Side-chain changes in a nanobody against an M23 peptidase

The target was an M23 family peptidase from Microbacteriaceae, possibly a single domain of it. All structures and binding outcomes here were computed rather than measured.

Target: MHRPSPLRQITTRRARILRVLFITVLIGSTNLMTAPHVSGEPGGWRWPVEASPQVTRPFALDTPYGPGHRGIDIAAEPGSEVVAPAAGVVRFSGFVVDRPVLSIQHADGALTSYEPVVSDLHPGAPVLAGQRIGTLSPDHRHTPEGALHVGLRQEGAYLDPAPYFDALRPRAAVLLPLYR

Starting nanobody: QVQLQESGGGLVQAGGSLRLSCAASERFSDLDGMGWFRQGPGKEREFAAAIDLFDGSTYYADSVKGRFTISRDNDKNTVYLQMNSLKPDDTAVYYCAAALILPSDVIGNRKAYQYWGQGTQVTVSS

Co-folded model of the target and the binder:
């Protein structure tokens, strides 16, 4: 068996590359068909409040009555603790006009936002999944039900956050609130 | 911190055009929105135009709709305000503004913007 210099290994690498490419294509095709969010599997997000999981207003970019809803509203009592659904770094914490907003940048490129949330965290602070990030403010003027708004943006799109939450399995419960 | 640098102001006759530029020190992927506000003599700073840097949606005050166009160049981290059919009432200091987080329902509210340029004077003569 010849063990050539690096240049001669290129020929051997071609043969190995061909086998690897054949196996990789088969495995890659299988993996793509079974993406991490295989039917019913959540994105691993922690439910952000202590209350029983309930979406009171679903994600809806197109609606006959206006610009839609670029996130979800989650049932929660004003004053309740809010925790991070996933690890990340605080991007923003503060008031935007009339309500407090917290935003978290995640390693996968996702950006999440939470309002109305009063937080002591500052931009650049790391957070762990399940870590307390603030308190649902009771003082938001036009939020009568006491809801937490959760936004999700990734790769140039506003996305529905609901499928990412473990607590909203099975999919049947999520589908009923999302399908109006 | 986001730093904003305006340019393109000046003197122009009524009916003329100007193009304002605002370069941001942060990449647009790090900002939710940018906009232009203006302050005429003896007036409060008022909304003129804004762009949602995430989805590209544009917003205009009624007083400038059809005459002003906001646009962006992502490669240069720069937002432009093309001002056509200028009127003497458009005379103002024009301020570029940027927001890290910009809920769409407050895009025209100056209090939603955390970062401001120094302003550039636009003067429209009769």
């Amino acid at each position: 068996m010849h063990r050539p210099s690096p240049l001669r290994q290129i020929t051997t690498r071609r043969a190995r590359i061909l086998r690897v490419l054949f196996i990789t294509v088969l495995i890659g095709s299988t993996n793509l068909m079974t993406a991490p969010h295989v039917s019913g599997e959540p994105g691993g997000w922690r439910w952000p409040v202590e209350a029983s999981p309930q979406v009171t207003r679903p994600f809806a970019l197109d609606t006959p009555y206006g610009p839609g809803h670029r996130g979800i509203d989650i049932a929660a009592e004003p004053g309740s603790e809010v925790v991070a659904p996933a690890a990340g770094v605080v991007r923003f914490s503060g008031f935007v006009v009339d309500r407090p907003v917290l935003s978290i940048q995640h390693a996968d490129g996702a950006l999440t936002s939470y309002e109305p949330v009063v937080s002591d965290l500052h931009p650049g602070a790391p957070v762990l999944a399940g870590q307390r990030i603030g308190t649902l403010s009771p003082d938001h003027r036009h939020t009568p039900e006491g809801a937490l708004h959760v936004g999700l943006r990734q790769e140039g799109a506003y996305l529905d956050p609901a499928p990412y939450f473990d607590a909203l399995r099975p999919r049947a419960a999520v589908l009923l609130p999302l399908y109006r | 911190q986001v730093q904003l640098q305006e340019s393109g102001g000046g003197l122009v006759q009524a009916g003329g055009s100007l193009r304002l530029s605002c370069a941001a020190s942060e990449r647009f992927s790090d900002l939710d929105g940018m906009g232009w506000f203006r302050q005429g003599p003896g007036k409060e700073r008022e909304f003129a135009a804004a762009i949602d840097l995430f989805d590209g949606s544009t917003y205009y005050a009624d007083s400038v709709k059809g005459r002003f166009t906001i646009s962006r160049d992502n490669d240069k981290n720069t937002v432009y305000l093309q001002m056509n059919s200028l009127k003497p009432d458009d005379t103002a200091v024009y301020y570029c503004a940027a927001a890290l987080i910009l809920p769409s329902d407050v895009i025209g509210n100056r209090k939603a913007y955390q970062y401001w340029g120094q302003g550039t004077q636009v003067t429209v003569s009769s």

Numbering is sequential along each chain, without an antibody scheme. In CDR1, nanobody D32 formed salt bridges with the target's strand residues R91 and R153. In CDR2, D52 and D55 paired with target loop residue R70, beside the aromatic F54. CDR3 lay across target F92, V96, V97 and R99.

Each step modified the template, meaning the best design so far. Changes always refer to the nanobody, and their contact partners to the target.

Step 1. D32F and D55E altered the acids paired with R91/R153 and R70, while V106S replaced a CDR3 valine resting on V97. The variant ranked far lower and had no reliable pose. Phenylalanine cannot balance two arginines, which was one plausible cause.

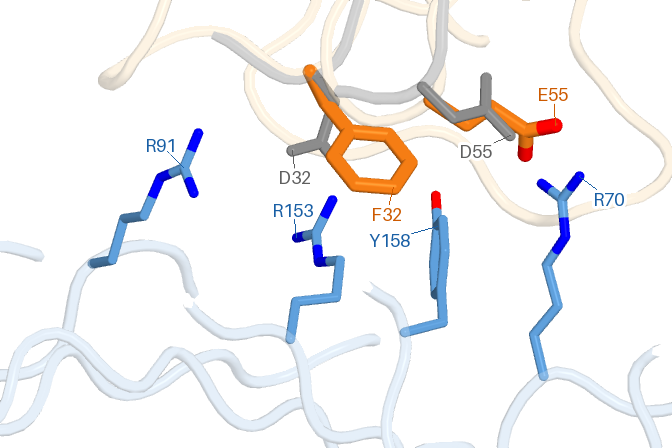
D55E and D32F on the template's pose near target R70, R91, R153 and Y158, with old side chains gray, new ones orange and target residues blue. Here and below, any dashes link polar atoms that lie close in one sampled model; the discussion ignores those that don't recur across predictions.

Step 2. F54L, D55E and L100F were combined. F54 had lain against R153 and G156 to Y158, D55 had bridged to R70, and the backbone of L100 in CDR3 had hydrogen-bonded to R91. Predicted affinity decreased. With the pose uncertain, the cause could not be located.

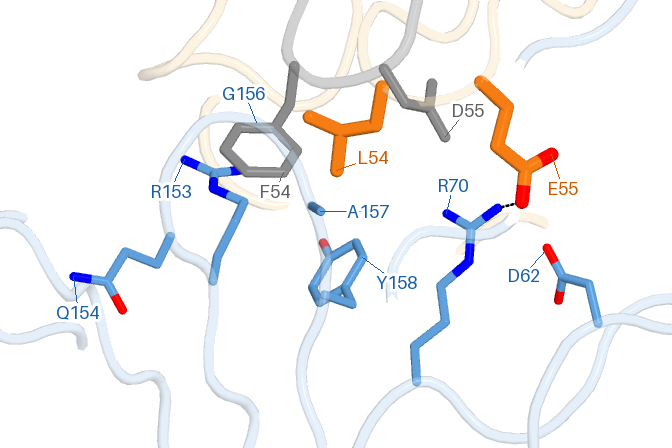
F54L and D55E near target R70, R153 and Y158.

Step 3. D32Y replaced the partner of R91 and R153, and N109G removed a CDR3 side chain touching V97. Computed binding went down sharply, leaving no dependable placement. As in step 1, trading the acid for a ring was a likely contributor.

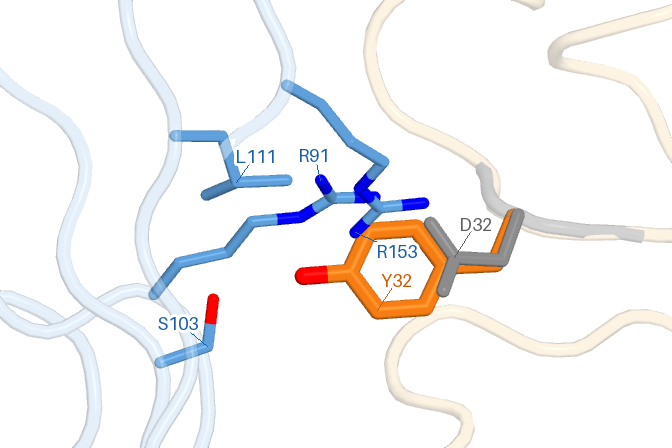
D32Y on the template's pose, beside target R91 and R153.

Step 4. L31D changed a CDR1 residue grazing R91, while D52N and D105E altered the partners of R70 and R99. The modelled interface deteriorated. D31 still only grazed R91, and neither N52 nor E105 held a steady contact. Losing charge at 52 and adding length at 105 probably disrupted their salt bridges.

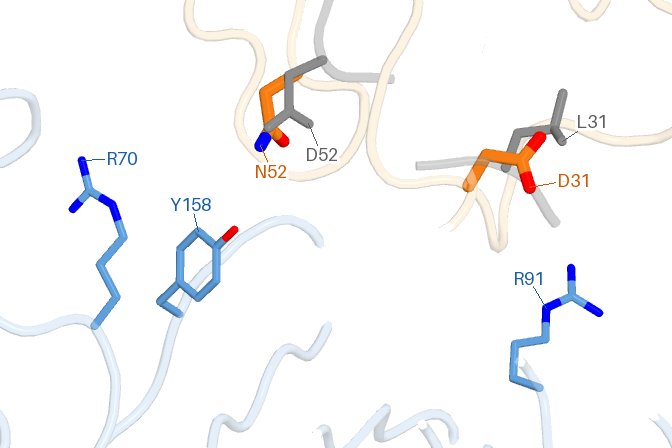
D52N and L31D with target R70, R91 and Y158.

Step 5. L100E put an acid where the backbone bonded to R91, and D105W put a large ring in place of R99's partner. The pair was computed to be strongly unfavorable. No convincing pose emerged, though lost charge pairing or added bulk could have contributed.

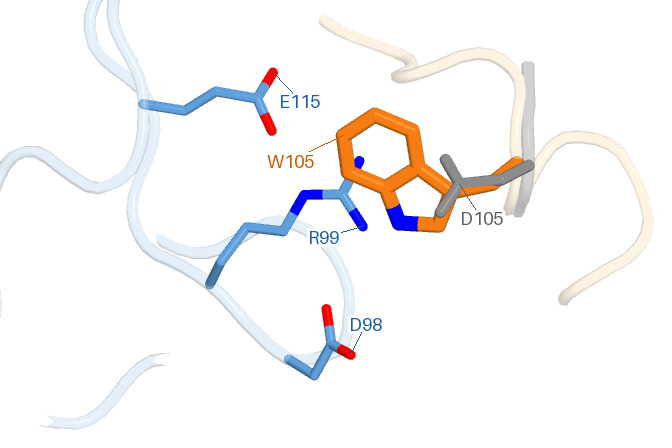
D105W on the template's pose, near target D98, R99 and E115.

Step 6. F54L and D55F changed the CDR2 residues flanking Y158, and I101Y enlarged a CDR3 residue on F92. The ranking stayed about level, so the template remained. In a shifted pose, L54 and F55 made little contact and the salt bridge from 55 to R70 vanished, but Y101 spread across F92, V96, V101 and S113. Its wider packing may have offset those losses.

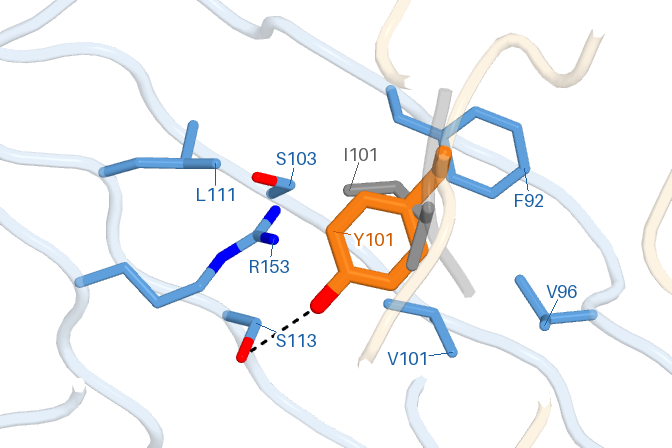
I101Y among target F92, V96, V101 and S113.

Step 7. F54L came with I101V and P103T, at residues that had covered R153 and its neighboring loop, F92, and V96/R99 respectively. This design ranked lower. Its pose was unresolved, so reduced nonpolar packing was only a possible explanation.

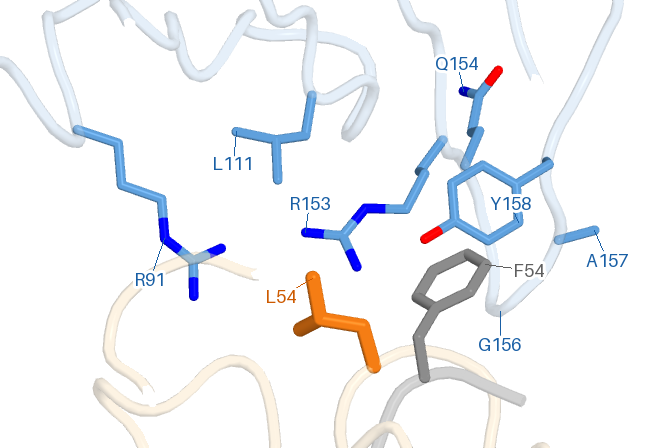
F54L beside target R153, G156, A157 and Y158.

Step 8. L100Y changed the residue backbone-bonded to R91, and D105K reversed the charge paired with R99. Predicted affinity decreased greatly, and the complex could not be modelled with confidence. Lysine might have been repelled by R99, although tyrosine's effect was not separable.

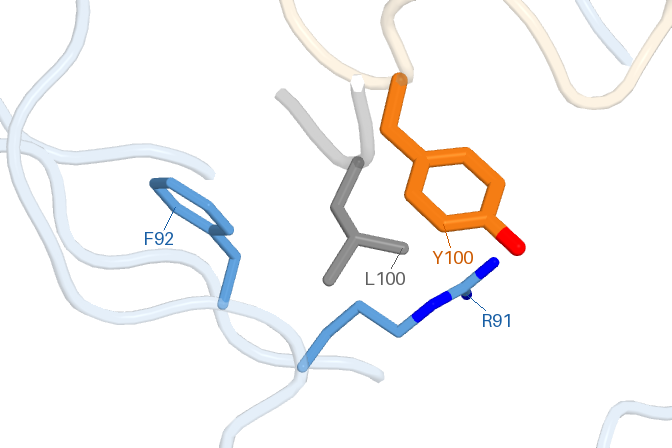
L100Y near target R91 and F92.

Step 9. D32E lengthened the acid bridging R91 and R153, while L100R added a positive charge at R91's backbone partner. Computed binding was essentially unchanged, and neither change was kept. E32 preserved both salt bridges, but R100 only brushed R91. Charge at 32 appeared to matter more than exact length.

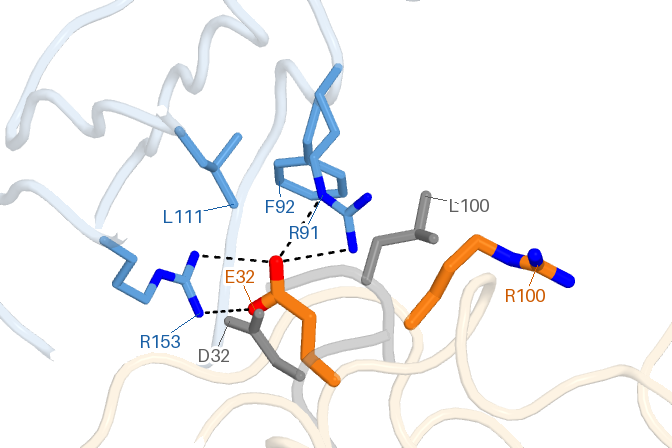
D32E and L100R with target R91, F92 and R153.

Step 10. Three changes fell in CDR3: I101A at the F92 contact, S104E at a serine skimming R70, and G108S at a position with no stable partner. The modelled interface improved greatly, and all three entered the template.

The pose shifted. E104 hydrogen-bonded to the R70 backbone, used its own backbone to bond to R99, and lay against H149. A101 still touched F92, S108 remained free, and P103 gained V101, while D105 lost its salt bridge. Glutamate's reach was a plausible source of the gain, though it was not tested alone.

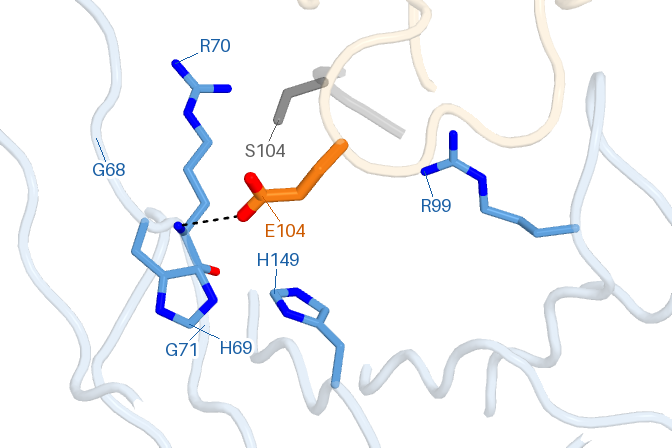
S104E near target R70, R99 and H149, with the old binder laid onto the new pose.

Step 11. L31Y, V106P and K111Q changed a residue skirting R91, one packed on V97, and one in CDR3 just reaching V97. The result ranked much lower and lacked a credible pose. Proline may have distorted CDR3, but no contacts were available to confirm that.

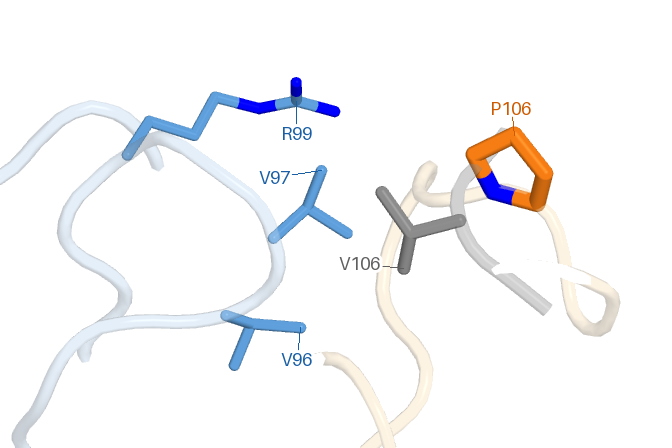
V106P beside target V96, V97 and R99.

Step 12. D55Y, Y59S and E104D altered three partners of R70: a salt-bridging acid, a hydrogen-bonding CDR2 tyrosine and the glutamate bonded to its backbone. Computed binding went down steeply. Y55 packed against R70 and Y158, S59 lost contact, and D104 formed a salt bridge with R70 in place of glutamate's contacts. That bridge apparently could not compensate for the disrupted polar network.

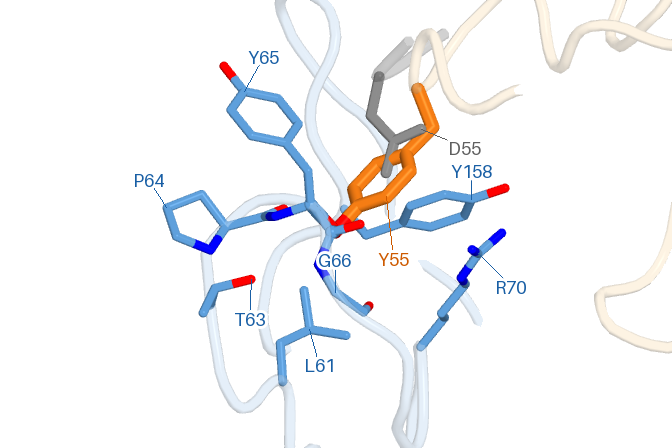
D55Y near target R70 and Y158.

Step 13. D32N neutralized the acid between R91 and R153, and N109Y enlarged a contact with V97. The combination was computed to be highly unfavorable. Y109 still met V97, but N32 kept only a hydrogen bond to R153, and the shifted pose cost P103 and E104 contacts. Losing charge despite keeping a similar shape supported the case for an acid at 32.

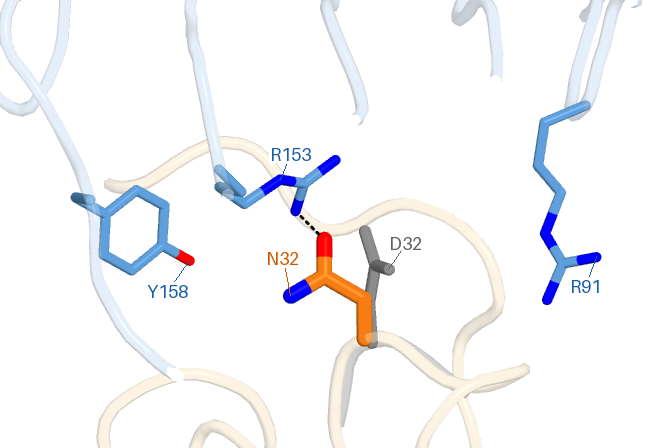
D32N with target R91, R153 and Y158.

Step 14. D30G and L31Y changed CDR1 residues lightly touching R91, and A112I enlarged a CDR3 residue at the edge of V96 and V97. Predicted affinity decreased substantially. No trustworthy pose was found, and the slight original contacts did not explain the drop.

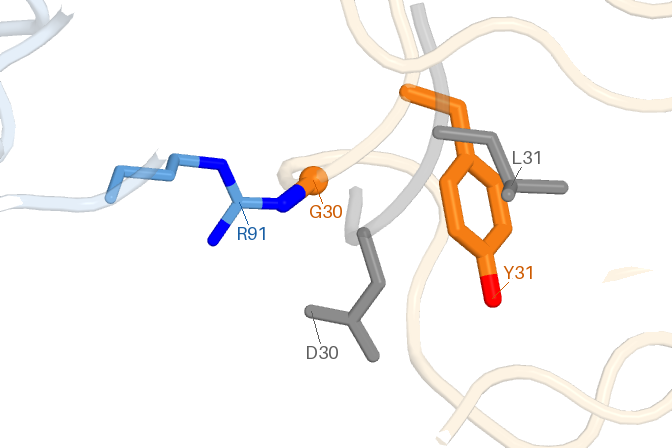
D30G and L31Y near target R91.

Step 15. Y59T replaced a hydrogen-bonding partner of R70, L100F a residue touching R91 and F92, and P103L a proline covering V96, R99 and V101. The modelled interface deteriorated markedly. T59 lost contact, F100 kept only F92, and L103 no longer touched R99. As in step 12, a short residue at 59 apparently could not reach R70, though the other changes may have shared responsibility.

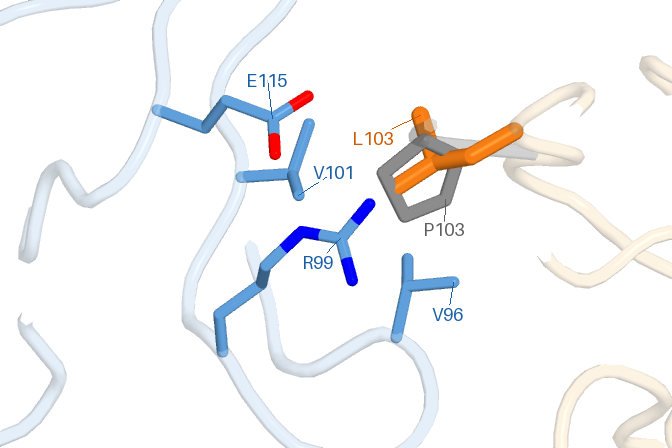
P103L among target V96, R99, V101 and E115.

Step 16. S57K replaced a CDR2 serine hydrogen-bonded to R70, and I107V trimmed a CDR3 residue with no lasting contact. The design ranked higher and became the template. K57 formed a salt bridge with target loop residue D62, while V107 stayed free. In the shifted pose, S29's backbone bonded to R91 and E104 gave up its hydrogen bonds. The new bridge plausibly outweighed the like charges now close together, K57 near R70 and E104 near D62.

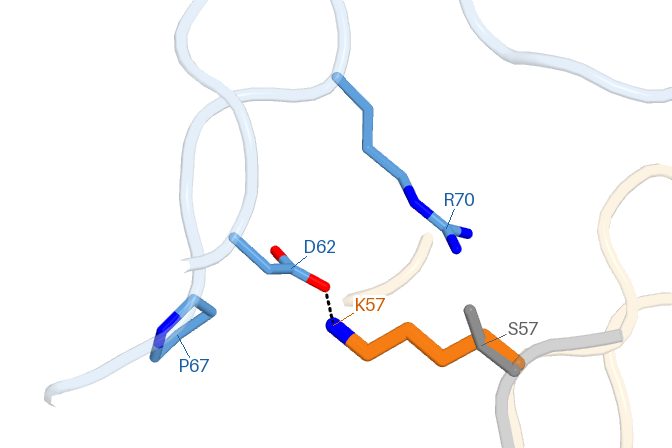
S57K with target D62, P67 and R70.

The best design carried S57K, I101A, S104E, I107V and G108S. It ranked far higher than the start, with a confidently predicted interface that again included the bridge from D105 to R99.

Final nanobody: QVQLQESGGGLVQAGGSLRLSCAASERFSDLDGMGWFRQGPGKEREFAAAIDLFDGKTYYADSVKGRFTISRDNDKNTVYLQMNSLKPDDTAVYYCAAALALPEDVVSNRKAYQYWGQGTQVTVSS

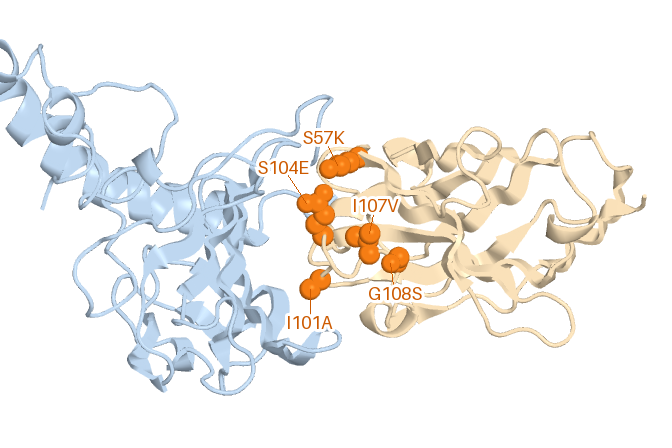
The final complex, with the target pale blue, the nanobody pale orange and changed side chains as orange spheres.

The predictions favored acids facing this target's arginines: aspartate or glutamate at nanobody position 32 for target R91 and R153, D52 and D55 for R70, and D105 for R99. They also favored keeping Y59 within reach of R70, with glutamate at 104 beside it and lysine at 57 for target D62. Over the nonpolar patch of target F92, V96 and V97, the preferred design used L100, A101, P103 and V106, although 101 appeared to accept both small and large side chains.

The predictions argued most consistently against a neutral residue at 32. Shortening Y59 or replacing P103, D105 or V106 also accompanied lower rankings. Because every step combined changes, these preferences remained inferences rather than isolated effects.